Researcher: The target is the bacterial UPF0225 protein DCD74_05810: MTTDTCPCGTNHPYATCCGPLNAGTPAADAEALMRSRYSAYVLEDADYLRTSWHPSTRPASLAFEGPVKWLRLKVLAHRRIDDDHAEVDFVARFIERGRHGELRERSRFVREGGRWFYVDGDVG

The starting nanobody, numbered sequentially along its chain, is: QVQLQESGGGLVQAGGSLRLSCTTSGFISRIRRLSWFRQAPGEEREFVGAIFYTHHLKDYADSVKGRFTISRDNAKNTFYLQMNSLKTEDTAVYYCAARFSKSGSFRDYADYWGQGTQVTVSS

Predicted complex (target, then binder):
Amino acid sequence: MTTDTCPCGTNHPYATCCGPLNAGTPAADAEALMRSRYSAYVLEDADYLRTSWHPSTRPASLAFEGPVKWLRLKVLAHRRIDDDHAEVDFVARFIERGRHGELRERSRFVREGGRWFYVDGDVG
Amino acid sequence: QVQLQESGGGLVQAGGSLRLSCTTSGFISRIRRLSWFRQAPGEEREFVGAIFYTHHLKDYADSVKGRFTISRDNAKNTFYLQMNSLKTEDTAVYYCAARFSKSGSFRDYADYWGQGTQVTVSS
């Protein structure tokens, strides 16, 4: 399933934006990984969320808690700390049971074996 | 300054069901993860399941997946563990736990813990 436009908020189609990453292509940087993980939230792809999570922090199994509708992702900052460490600040808006809410996070990412992984983040 | 209070434990026959409750109070708007843990006599505390509050995700230990369900009622500041198809191996003290700041899954870590409630499953 894909919309014509990628859920992550670029002007690109899903098939040329997050789609290849969700299918297994390594992300070029932490922001690309973060956007692909947001797309996975929208598409409810728990397997992608788990496999893109760093093993040290990875949940054993995941389920989505609903009903929630993700509306929009806004990336606020991308900071490359070094070749293998980065942070991405974002805000994601959603509706739950007719009420608007936000997820704000400064997420930490590491690169190992040529692949970026989500580690954890500070949630505002 | 978060307080967690578990309730709903008790004695139940194998195959039965129980629902545990965890009432939260204090600075609850800062909670990012609510978890259940359990500890059987002579064993280490083990993770049961969690809600990643702001990410709308749940995580369950393999030993309870499909039998236990975690849910919440924000209006009552209450977090639930519905336990179905109970087995004698589920006998333990069950703890509610809260994590404030990080979204990652260090399964054995929490900032605040409740006092625990006993669940005993008889055959």

Modeller: All structures and binding effects discussed here come from prediction rather than measurement.

Researcher: What does p.Lys58Leu do in the binder's CDR2?

Modeller: Computed binding goes up sharply, and this variant becomes the incumbent. The starting design has no reliable placement on the target, whereas Leu58 lies against target Ala63 and Glu65 and forms a backbone-to-backbone hydrogen bond with Ala63. Lysine has the same backbone, so the advantage probably lies in how the branched, nonpolar side chain fits this target loop.

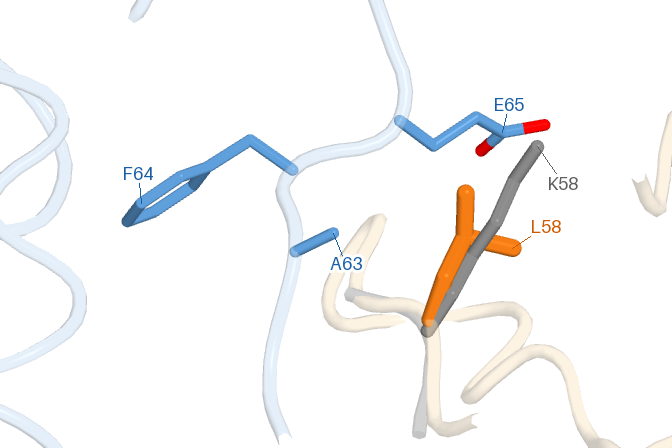
The p.Lys58Leu change beside target Ala63, Phe64 and Glu65, with the old side chain gray, the new one orange and target residues blue. Only one of the repeated predictions is pictured each time, with dashes for its possible hydrogen bonds; the text counts only contacts that most of the models share.

Researcher: And p.Ser101Thr, in CDR3?

Modeller: Computed binding stays about level, so the incumbent is kept. Binder Ser101 hydrogen-bonds to the backbone of target Val123, while threonine only grazes Gly121, Asp122 and Val123. Binder His55 also loses its contact with target Tyr41. The contacts do not explain why these losses cost so little.

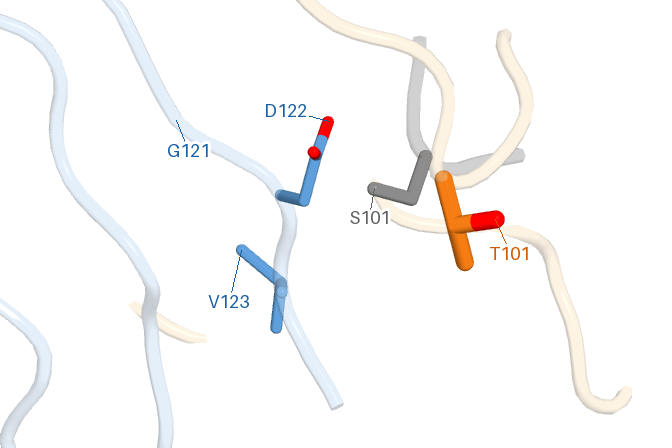
The p.Ser101Thr change near target Gly121, Asp122 and Val123.

Researcher: What about p.Ile51Asn/p.Leu58Met, both in CDR2?

Modeller: Computed binding goes down steeply. In the incumbent, binder Ile51 and Leu58 both rest against target Glu65, but the variant cannot be placed with confidence. Added polarity at 51 or lost branching at 58 could be responsible; the pair does not separate them.

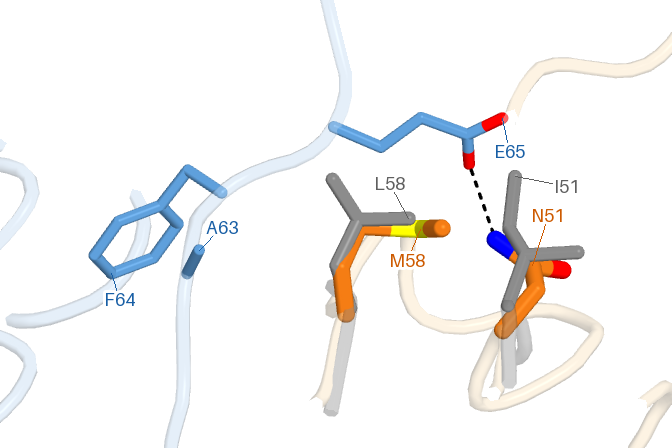
The p.Ile51Asn/p.Leu58Met changes beside target Ala63, Phe64 and Glu65.

Researcher: How does p.Leu58His fare?

Modeller: Computed binding goes down a long way. Leucine's contacts with target Ala63 and Glu65 give way to an uncertain pose. A flat, polar ring seems a poor substitute for an aliphatic side chain here.

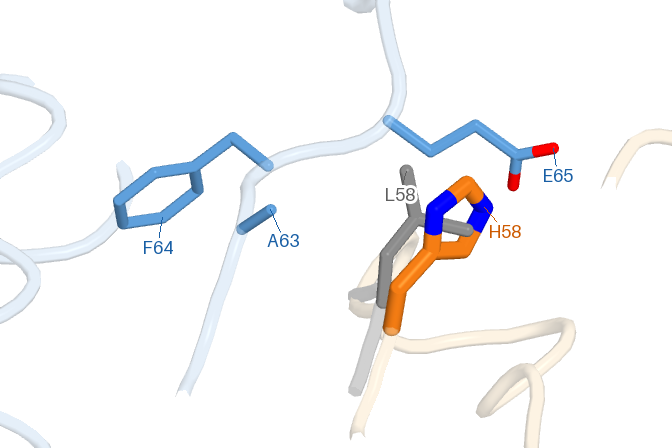
The p.Leu58His change with target Ala63, Phe64 and Glu65.

Researcher: What happens with p.Arg107Asp in CDR3?

Modeller: Computed binding goes down. Binder Arg107 leans on target Ala60, whereas aspartate makes no lasting contact. The shorter side chain may fail to reach that loop, though the reversed charge could also matter.

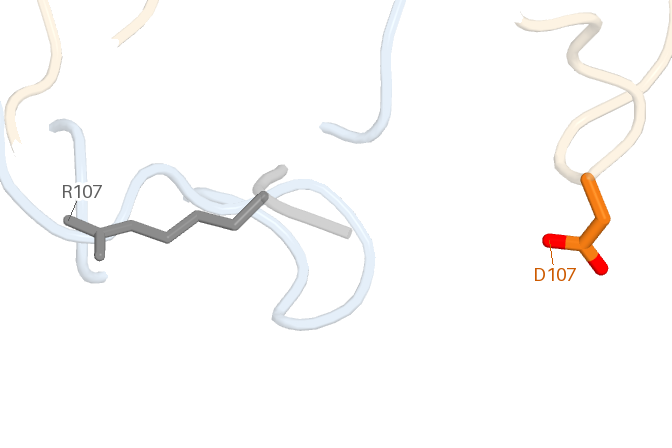
The p.Arg107Asp change, with the old binder laid onto the new pose and no target residue near enough to draw.

Researcher: And p.Ser101Arg/p.Ser103Asp, also in CDR3?

Modeller: With this pair, computed binding goes down. Binder Arg101 loses serine's hydrogen bond to target Val123 and finds no steady partner. Binder Ser103 brushes target Arg108, Asp120 and Asp122, and aspartate brushes only the first two. Elsewhere, binder Arg32 gains a hydrogen bond to target Tyr118, while binder Asp59 loses one to target Ser61. An acid near target aspartates may be unfavorable, but neither change is isolated.

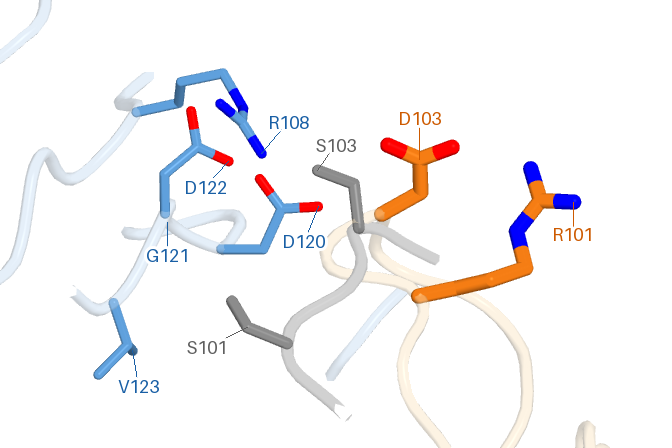
The p.Ser101Arg/p.Ser103Asp changes near target Arg108, Asp120, Asp122 and Val123.

Researcher: What does p.Leu58Asn give?

Modeller: Computed binding goes down heavily, and no dependable pose replaces leucine's fit against target Ala63 and Glu65. Asparagine is close to leucine in size but polar. Together with lysine and histidine, it suggests that this position needs a nonpolar surface.

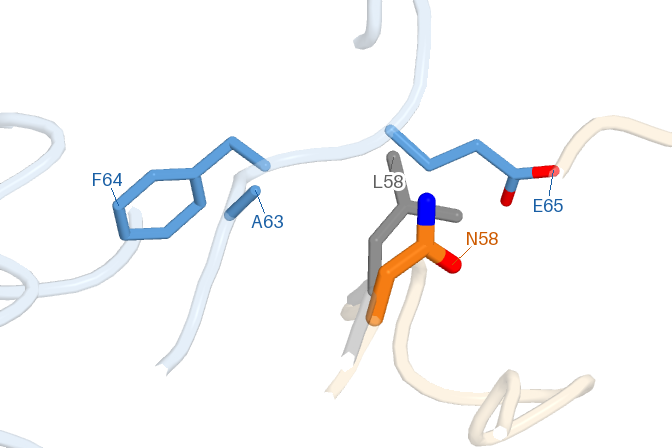
The p.Leu58Asn change beside target Ala63, Phe64 and Glu65.

Researcher: How about p.Ile51Gln/p.Leu57Lys in CDR2?

Modeller: Computed binding goes down by a wide margin. In the incumbent, binder Leu57 nestles among target Tyr41, Trp53, Leu62 and Phe64, and binder Ile51 meets target Glu65. The variant has no convincing placement. Burying a charge in that hydrophobic cluster is probably costly, although the glutamine may contribute.

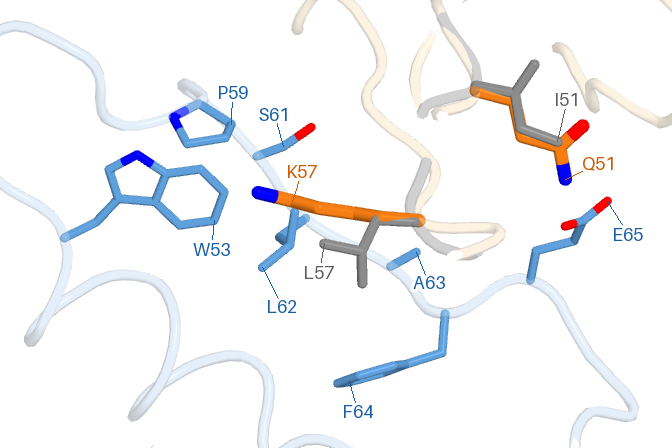
The p.Ile51Gln/p.Leu57Lys variant laid onto the earlier design's pose, near target Trp53, Leu62, Phe64 and Glu65.

Researcher: What does p.Arg32Tyr do in CDR1?

Modeller: Computed binding goes up greatly, giving a new incumbent with both Tyr32 and Leu58. Arginine rests on target Val123, whereas tyrosine hydrogen-bonds to target Tyr118 and lies against Asp120. Binder Arg99 gains a salt bridge with target Asp120, and binder Ser101 a hydrogen bond to the backbone of target Gly121. In exchange, binder Ile51 and Thr54 lose contact with target Glu65 and Val123 respectively, and binder Asp59 loses a hydrogen bond to target Ser61. The ring and its hydroxyl may suit this target strand and help CDR3 settle against it.

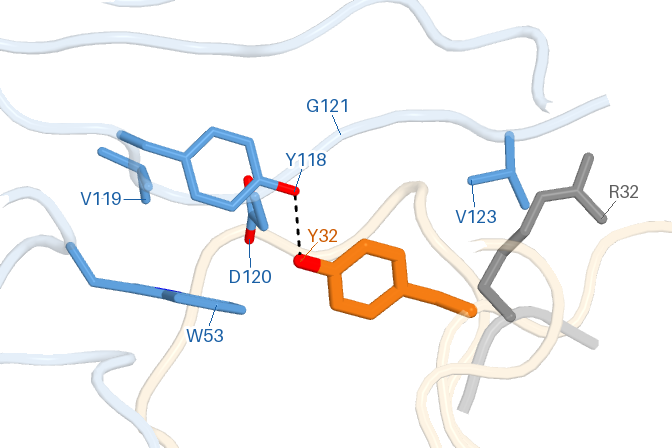
The p.Arg32Tyr change, with the old binder laid onto the new pose, near target Tyr118, Asp120, Gly121 and Val123.

Researcher: And p.Leu57Gly/p.Asp59Ser in CDR2?

Modeller: Computed binding goes down drastically, and the pose becomes uncertain. Glycine removes the side chain that fills the target's hydrophobic cluster. Serine replaces binder Asp59, which touches target Pro59 and hydrogen-bonds to the backbone of Ala60 and Ser61. Either loss, or both, could explain the result.

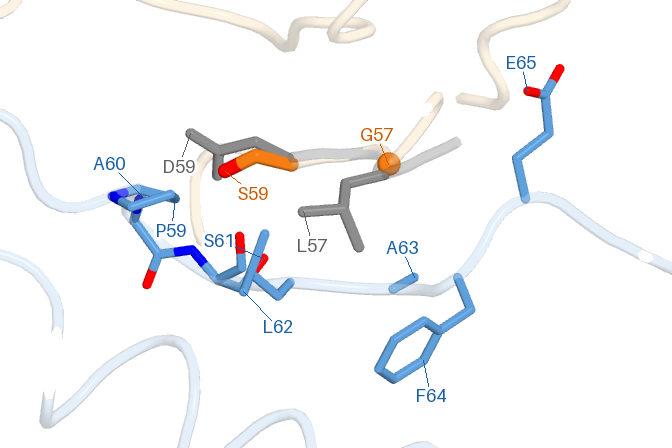
The p.Leu57Gly/p.Asp59Ser variant laid onto the earlier design's pose, along target Pro59 through Glu65.

Researcher: What comes of p.Leu57Met?

Modeller: Computed binding goes down. Like leucine, methionine contacts target Tyr41, Trp53, Leu62 and Phe64, and binder His56 even adds a contact with target Glu96. The contacts therefore do not explain the drop; perhaps the more flexible methionine fits less snugly.

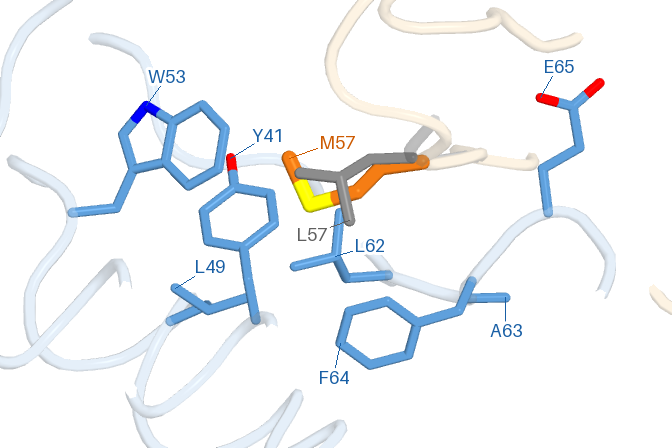
The p.Leu57Met change among target Tyr41, Trp53, Leu62 and Phe64.

Researcher: How does p.His55Leu fare, also in CDR2?

Modeller: Computed binding goes down sharply. Binder His55 sits against target Tyr41 and Leu103 and hydrogen-bonds to Glu105. Leucine keeps only the Leu103 contact, while binder Thr54 regains target Val123. This site appears to favor a ring that can also donate a hydrogen bond.

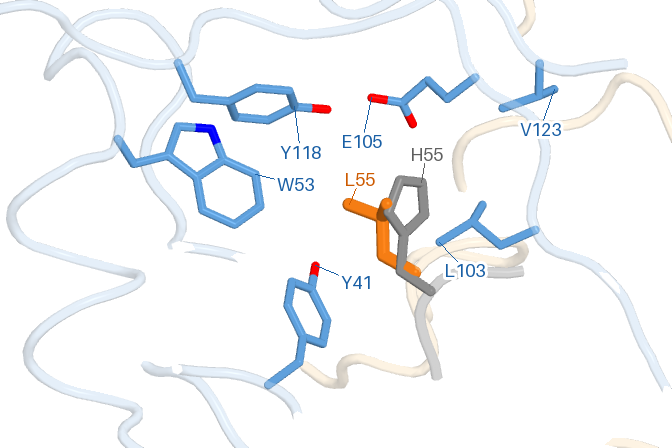
The p.His55Leu change near target Tyr41, Leu103 and Glu105.

Researcher: And p.His55Gly?

Modeller: Again computed binding goes down steeply, this time without a trustworthy pose. Glycine has no side chain to offer target Tyr41, Leu103 or Glu105, which supports an anchoring role for the histidine.

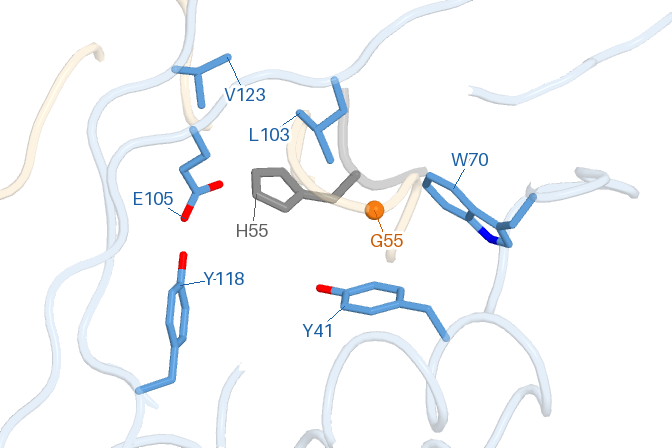
The p.His55Gly change with target Tyr41, Trp70, Leu103 and Glu105.

Researcher: What about p.Thr54Ala/p.Asp108Gly, in CDR2 and CDR3?

Modeller: Computed binding is essentially unchanged, and the incumbent stays. Binder Thr54 touches target Leu103, while alanine touches Val123 instead, plausibly an even trade of nonpolar contacts. Binder position 108 has no persistent target contact with either residue.

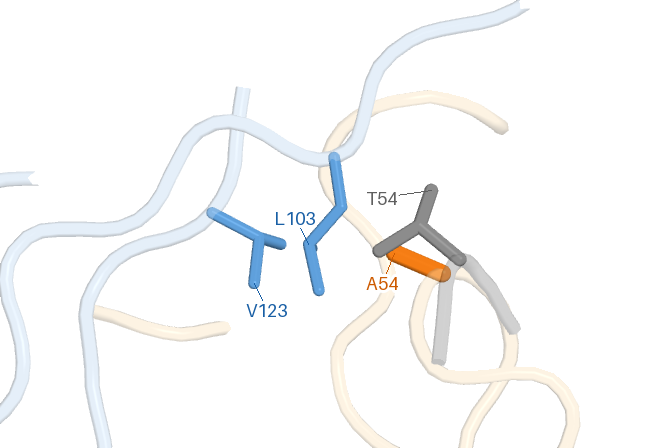
The p.Thr54Ala change beside target Leu103 and Val123.

Researcher: What does p.Tyr53Val/p.Thr54Ala do in CDR2?

Modeller: Computed binding goes up, and the pair joins the incumbent. Binder position 54 again trades target Leu103 for Val123, and binder Ile51 regains target Glu65. Neither tyrosine nor valine at binder position 53 steadily touches the target. Since Ala54 brings no gain alongside Gly108, valine may help indirectly by shaping the loop, but neither change appears alone.

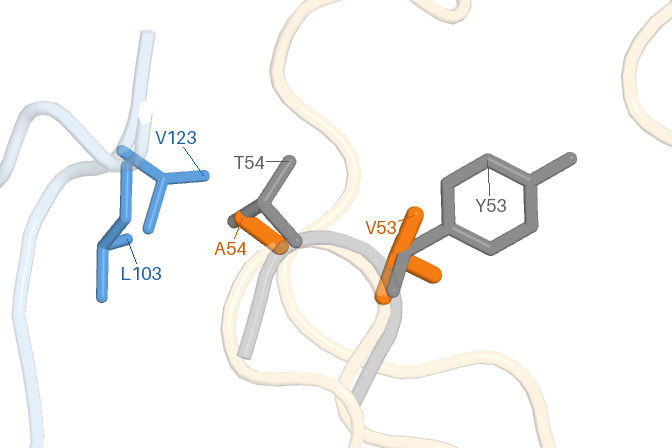
The p.Tyr53Val/p.Thr54Ala changes near target Leu103 and Val123.

Researcher: Which design ranks highest overall?

Modeller: The one carrying p.Arg32Tyr/p.Tyr53Val/p.Thr54Ala/p.Lys58Leu. Its computed binding is far above that of the start, and its interface is predicted with confidence. Its sequence is: QVQLQESGGGLVQAGGSLRLSCTTSGFISRIYRLSWFRQAPGEEREFVGAIFVAHHLLDYADSVKGRFTISRDNAKNTFYLQMNSLKTEDTAVYYCAARFSKSGSFRDYADYWGQGTQVTVSS

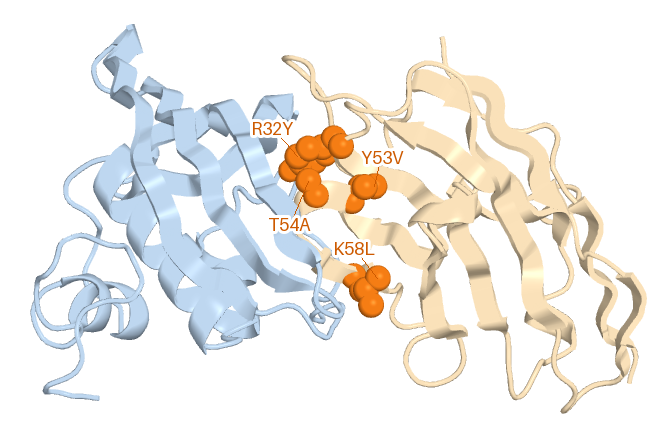
The whole final complex, with the target pale blue, the binder pale orange and side chains that differ from the start as orange spheres.

Researcher: So what does this target want from a binder?

Modeller: The predictions favor an interface centered on CDR2. Leucine at binder position 57 fills the cluster of target Tyr41, Trp53, Leu62 and Phe64, and histidine at 55 combines ring packing with a hydrogen bond to target Glu105. Leucine at 58 lies along the target loop, where binder His56 and Leu58 pair backbones with target Glu65 and Ala63. Binder Asp59 bonds to the same loop, though its separate value is untested.

On the target strand from Tyr118 to Val123, the predictions favor tyrosine at binder position 32, accompanied by a salt bridge from binder Arg99 and a hydrogen bond from binder Ser101. They also prefer binder Val53 and Ala54 as a pair, and arginine over aspartate at 107.

They argue against polar or charged side chains at binder position 58, leucine or glycine at 55, and even methionine at 57. Polar residues at 51 and lysine or glycine at 57 also look worth avoiding, although that evidence comes only from paired changes.